# Mutating a minibinder against a Streptomyces acyl carrier protein

The target was an acyl carrier protein from Streptomyces.

Target sequence: MSEAYDVVAEILTGKFQVPAEQVTPEATLGALELDSLALVEFDLTLQERIGVRFGSDAVTAGTTLAEAADGINTKLAAVDAATSAP

Starting minibinder: NNFSSEDEKEKEKLLEEFYEEIMKLGKEKGENISKERIKRFLERLRDLPIEEILEYQEQFKKAAQ

Co-folded model of the target and the binder:
Amino acid sequence: MSEAYDVVAEILTGKFQVPAEQVTPEATLGALELDSLALVEFDLTLQERIGVRFGSDAVTAGTTLAEAADGINTKLAAVDAATSAP
Amino acid sequence: NNFSSEDEKEKEKLLEEFYEEIMKLGKEKGENISKERIKRFLERLRDLPIEEILEYQEQFKKAAQ
């Protein structure tokens, strides 16, 4: 299983230029000051890099990065379960 | 690609609507989302199935509420 938290952190620091010191498991998405489009861009980037995304139900301003990573792991597990298609 | 499929025409209409929504809802929320940034974002969506683009549209609408 890949380290979903590290992927989240890489996207935030690399693409969204969030200072690395602000990227902690306890930080919330709202505290990172991402605007409405940035939240969607983050999800799109996540989909592009690892094939899963949060979707409209998983991300709120109060969601911590640790919780986001947990949601990604859940989505990745669901993708593995759906490998019946080629 | 000259006579793009009906799917491609439908996708272009959806992307234009999404562009308008981002401009409108972003402004209503007081966000300075540039047209260039919106266009780059939408170009990334063009390679996706329409149903996935619709999901991003709904996600944006919720984020802008």

All structures and binding effects described here are model predictions, not experimental findings.

## Helix 3 and its neighbours

Round 1 introduced I22L/E55K/Y56F into the binder. I22 lay against target L37, E55 formed a salt bridge with target R53, and Y56 contacted target V40, D43 and L44 while hydrogen-bonding to R53. The variant scored below the parent sequence and was dropped. L22 still touched target L37, but the polar links to R53 disappeared, as did some packing by binder F60 and A63. Placing lysine near an arginine and removing the tyrosine hydroxyl may both have hurt.

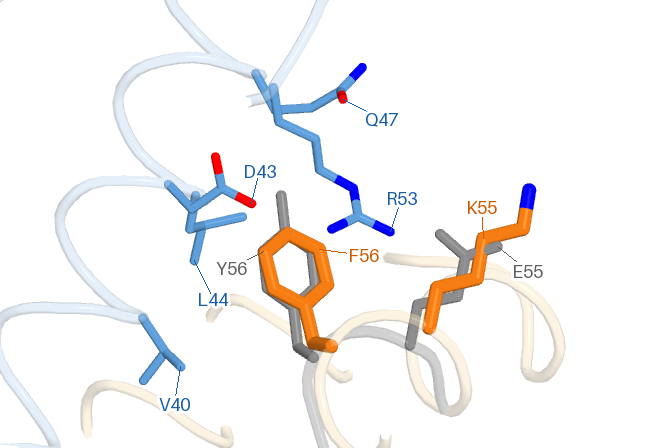
Y56F and E55K near target V40, D43, L44 and R53, with old side chains gray, new ones orange and target residues blue. Dashes in these pictures mark polar contacts in a single prediction; the discussion ignores those that don't recur across predictions.

Round 2 tested A63F, where alanine touched target S36 and made a backbone hydrogen bond to it. Predicted binding was unchanged, so alanine stayed. The ring additionally reached target L39, V40, V59 and T60, without evident benefit.

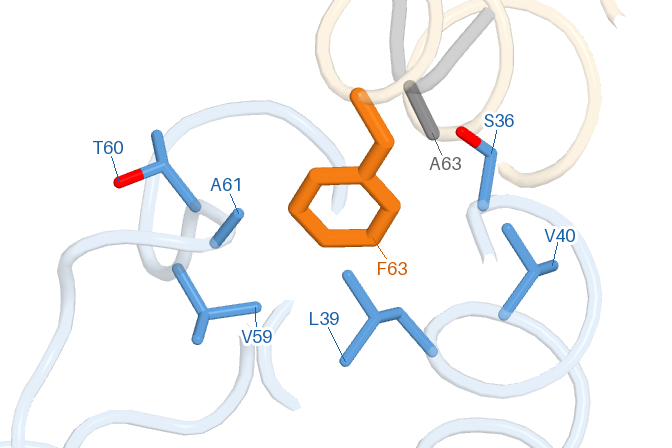
A63F among target S36, L39, V40, V59 and T60.

In round 3, E55D shortened the acid paired with target R53. Predicted binding improved, and this became the parent sequence. D55 kept the salt bridge and added hydrogen bonds to target S56, including its backbone, while binder E58 and K62 also gained contact with that serine. The shorter side chain probably let helix 3 settle against this target loop.

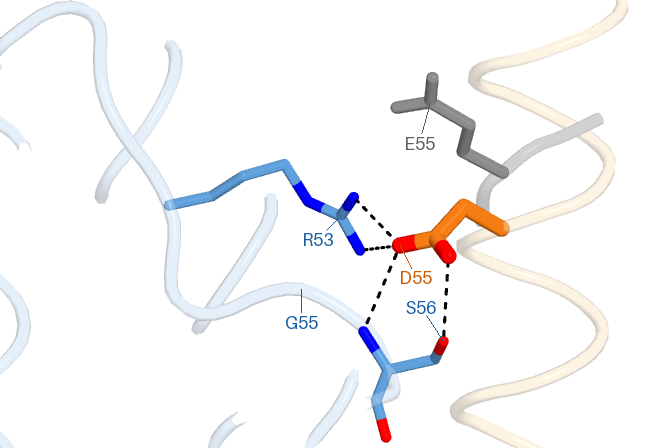
E55D beside target R53, G55 and S56.

## The patch around target D35 and S36, and the end of helix 3

Round 4 combined I33R/R37H/A63Y. I33 rested on target L37, binder R37 formed salt bridges with target D35 and E41, and A63 touched target S36. This scored below the parent sequence and was discarded. R33 took over the pairing with target D35, H37 hydrogen-bonded to target E41, and Y63 reached target L34, L39 and A61. However, binder K29 and E31 lost their hydrogen bonds to target S36, which may have outweighed those additions.

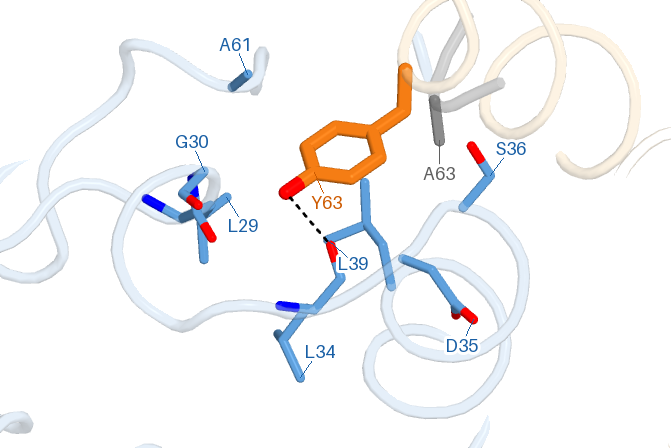
A63Y near target L34, D35, S36, L39 and A61.

Round 5 tried E58S at a glutamate lying against target S56. The design scored level with the parent sequence and was not kept. Serine hardly reached the target, suggesting that the original contact contributed little.

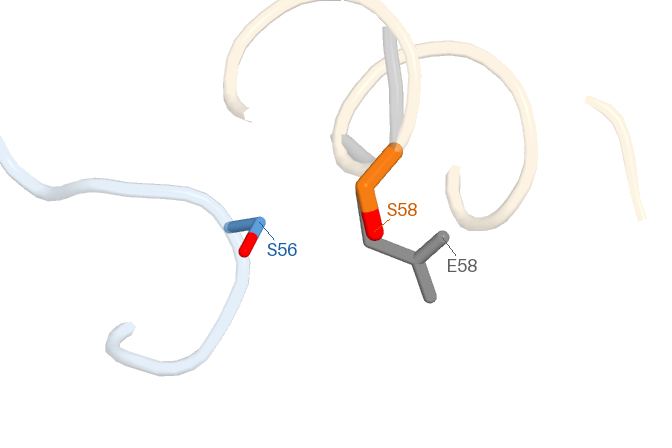
E58S next to target S56.

## Helix 2 and the flanking polar contacts

Round 6 paired E31Q/R44E. E31 touched target D35 and hydrogen-bonded to S36. R44 lay on target L44, hydrogen-bonded to T45 and formed a salt bridge with E48, although it also sat near the positive K15. Predicted binding was reduced, and neither mutation was retained. Q31 preserved its hydrogen bonds, but binder K29 lost its own to target S36. E44 now faced target E48 with a like charge, a plausible penalty.

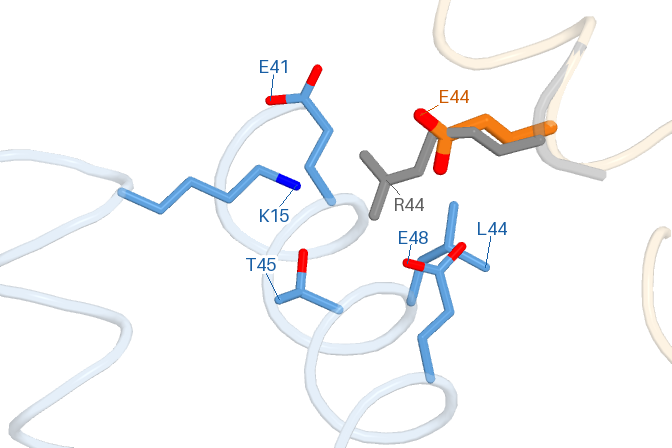
R44E near target K15, L44, T45 and E48.

Round 7 made F41M/R44F/Q59R. F41 covered target L37, V40, E41 and L44, R44 paired with target E48, and Q59 touched target V40 while hydrogen-bonding to D43 and R53. The combination scored far below the parent sequence and was rejected. M41 kept the same neighbours, but F44 made no stable contact. R59 formed a salt bridge with target D43 yet left V40, and binder D55, E58 and K62 lost contacts with target S56. Disruption at both sites likely added up.

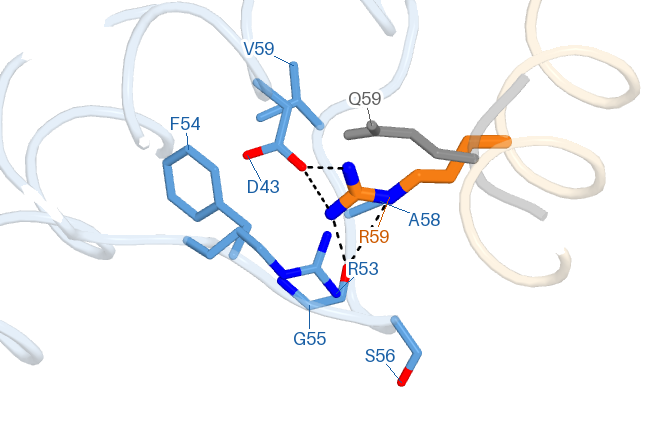
Q59R near target D43, R53, G55, S56 and A58.

In round 8, E58K reversed the charge of the residue touching target S56. Predicted binding was unchanged, and the parent sequence stood. Lysine added a salt bridge to target D57, but such pairs often yield little when exposed to water.

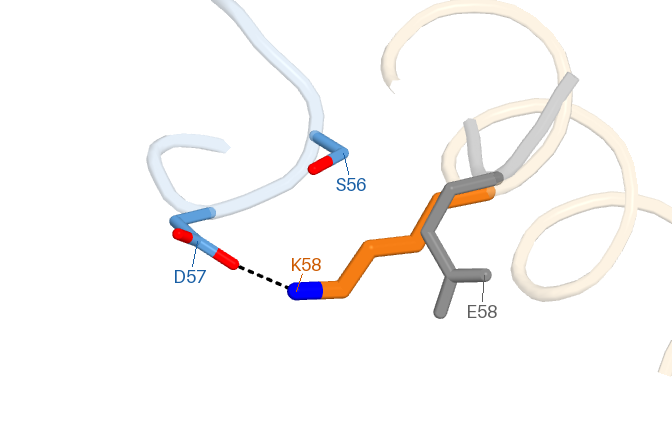
E58K beside target S56 and D57.

Round 9 brought E31R/I38Y/L48I. E31 hydrogen-bonded to target S36, whereas I38 and L48 only grazed target L37 and L44, respectively. The variant scored below the parent sequence and was set aside. R31 paired with target D35, Y38 packed against target L37, and I48 remained marginal. Binder R31 and K29 made no hydrogen bonds to target S36, so the new salt bridge may have been a poor trade.

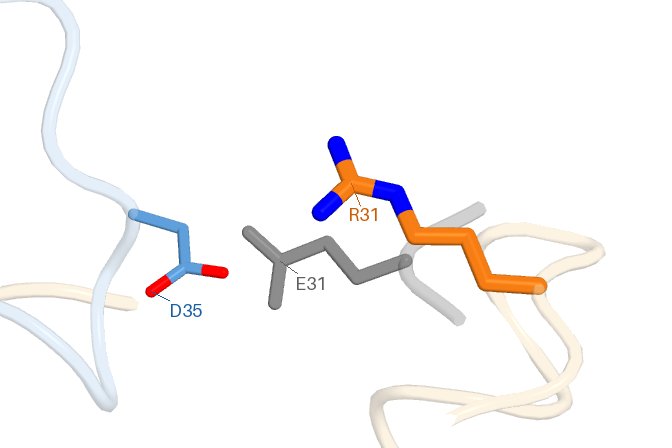
E31R near target D35, with the old binder overlaid on the new pose.

Round 10 tested R37L/K62E. R37 paired with target D35 and E41, while K62 paired with target D57 and hydrogen-bonded to the S56 backbone. Predicted binding was reduced, so both were dropped. Each new side chain scarcely met the target, and binder D55 and E58 lost contacts with target S56, although binder R44 picked up target E41. An acid near target D57 may have loosened helix 3, but neither mutation was tested alone.

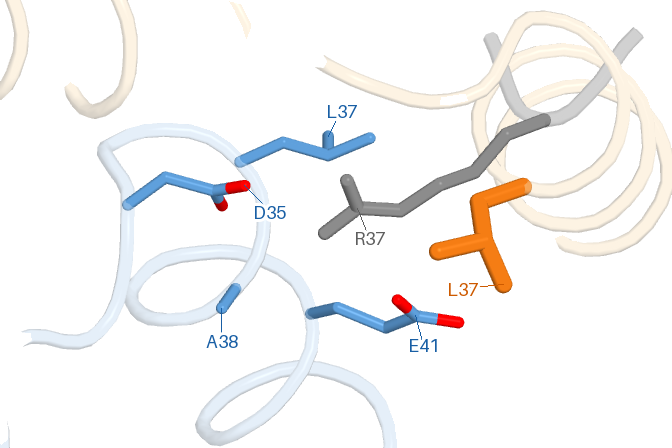
R37L near target D35, L37, A38 and E41.

Round 11 made I38L, where isoleucine only brushed target L37. Predicted binding was unchanged, and I38 remained. Leucine was equally peripheral.

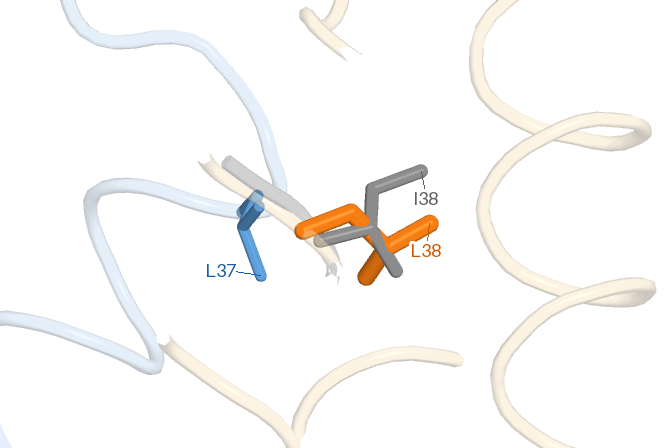
I38L near target L37.

In round 12, E31N/R44D shortened the binder's partners for target S36 and E48. This scored below the parent sequence and went no further. N31 lost steady contact, binder K29 released target S36, and D44 put negative charge near target E48. Lost hydrogen bonds and repulsion were both plausible causes.

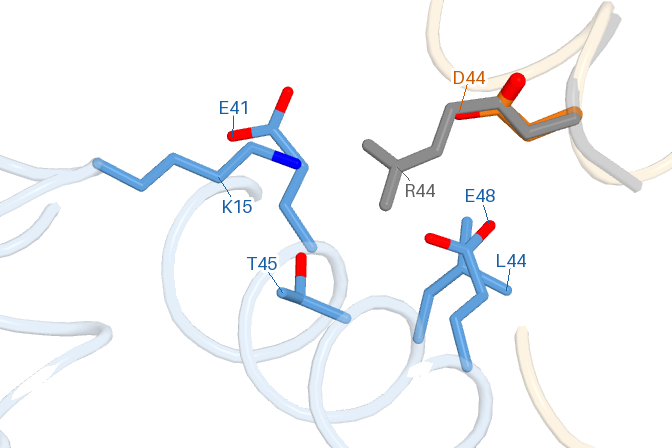
R44D near target K15, L44, T45 and E48.

## The acidic target residues and the helix 3 edge

Round 13 combined R37K/A63F, changing the partner of target D35 and E41 and the alanine on target S36. It scored above the parent sequence and replaced it. K37 maintained the salt bridges, F63 spread over target L39, V40, V59 and T60, and binder I33 gained contact with target D35. Burying more nonpolar surface may have helped, but A63F alone had been neutral on the starting design, so neither mutation could take sole credit.

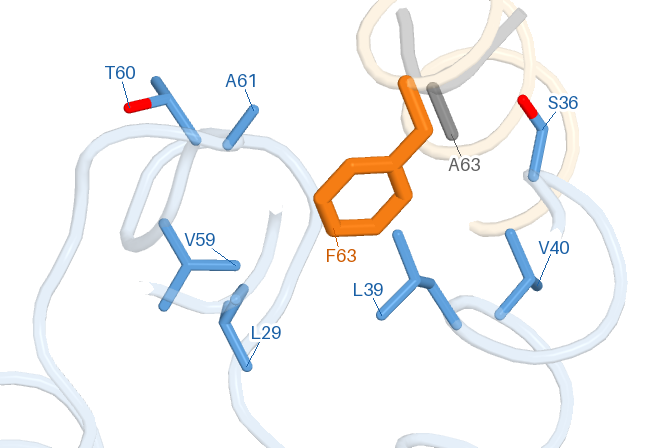
A63F among target S36, L39, V40, V59 and T60.

Round 14 revisited E58K, again replacing the glutamate on target S56. The design scored level with the new parent sequence and was not adopted. Lysine touched the same serine, this time without pairing with target D57.

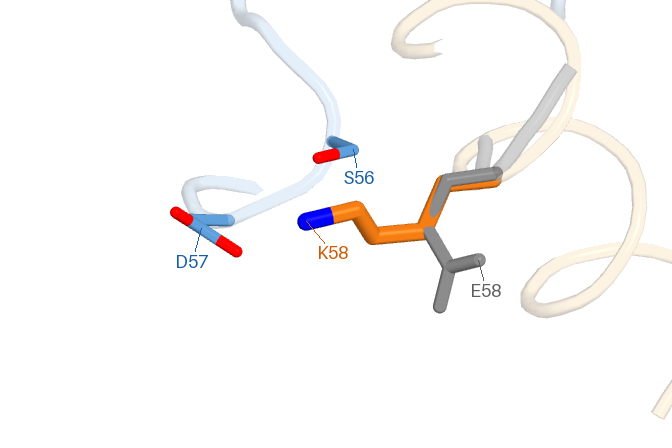
E58K beside target S56 and D57.

Round 15 applied N1S/K37R/E58K. N1 had no stable target contact, K37 paired with target D35 and E41, and E58 touched target S56. Predicted binding improved, and all three were carried forward. S1 stayed out of contact, R37 kept the same partners, and K58 formed a salt bridge with target D57. Since E58K alone had been neutral, the contacts did not clearly explain the gain.

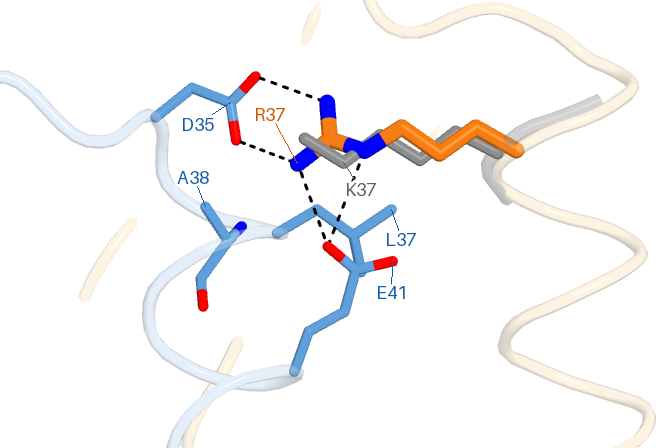
K37R near target D35, L37, A38 and E41.

## The target-facing side of helix 2

Round 16 tried R37M, replacing the arginine that bridged target D35 and E41 and lay on L37. Predicted binding was unchanged, and arginine was retained. Methionine made only glancing contact, while binder R44 formed a salt bridge with target E41, perhaps compensating. Position 37 evidently did not require a charge in this background.

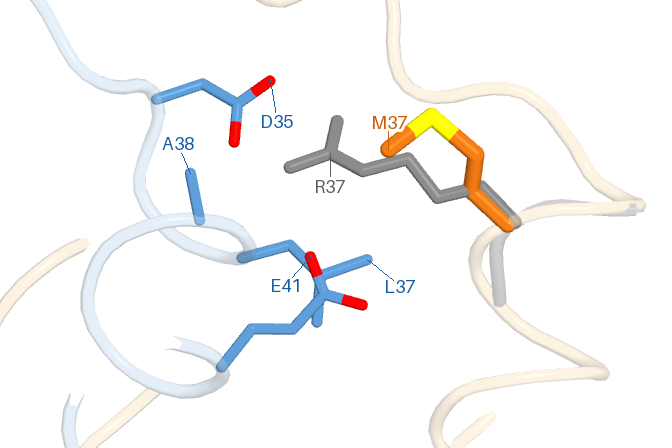
R37M near target D35, L37, A38 and E41.

Round 17 introduced I22V/R44K/D55E. I22 touched target L37, R44 engaged target T45 and E48, and D55 linked target R53 and S56. The variant scored far below the parent sequence and was discarded. V22 still reached target L37, and K44 kept target E48 but lost T45. E55 lost target R53 and the S56 backbone, while binder Y56 and F60 came off target V40. Consistent with round 3, the longer acid may have unseated helix 3, though the other mutations could have contributed.

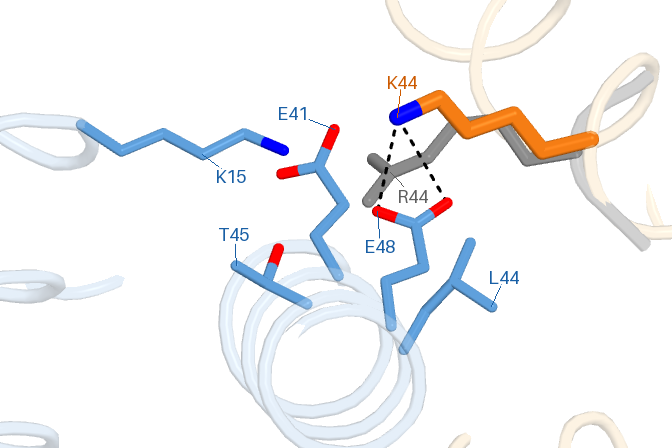
R44K near target K15, L44, T45 and E48.

Round 18 tested E31M/R44Q, replacing the hydrogen-bond partners of target S36 and T45. Predicted binding was sharply reduced, and the parent sequence was kept. M31 touched only target D35, and Q44 made a hydrogen bond to target E48 in place of the salt bridge. Binder K29, I33 and F63 also lost contact with target S36, L37 and V40, respectively. Weakening polar anchors on both sides probably disturbed the packing between them.

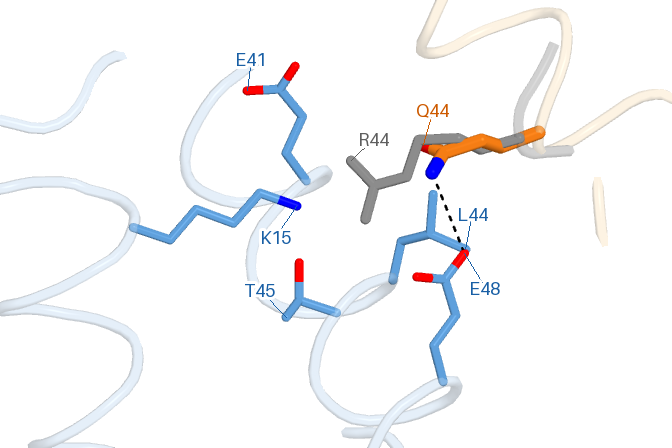
R44Q near target K15, L44, T45 and E48.

## The complete interface

The best design came from round 15 and carried N1S/E55D/E58K/A63F. It scored far above the starting design, with a confidently predicted interface.

Final sequence: SNFSSEDEKEKEKLLEEFYEEIMKLGKEKGENISKERIKRFLERLRDLPIEEILDYQKQFKKFAQ

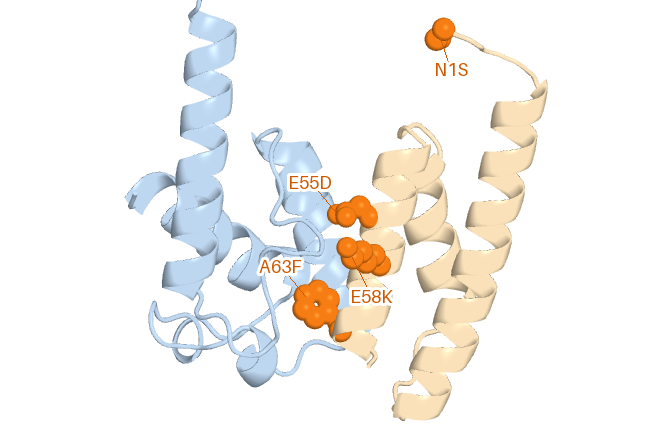
The final complex, with the target pale blue, the binder pale orange and side chains that differ from the start as orange spheres.

The predictions favored nonpolar cover for target L37, L39, V40 and L44, supplied by binder I22, I33, F41, L45, Y56, F60 and F63, although most were never varied alone. The clearest preference was aspartate at binder position 55, serving target R53 and S56. The best design also kept K29 and E31 on target S36, R44 on target T45 and E48, Q59 on target D43, and K62 on target S56 and D57. Binder positions 37, 38 and 58 tolerated some substitution.

The predictions disfavored designs that lost hydrogen bonds to target S36 or S56, placed acids near target E48 or D57, or replaced binder E31 or R44, though this evidence came from combined mutations. An added salt bridge alone was not enough to improve predicted binding.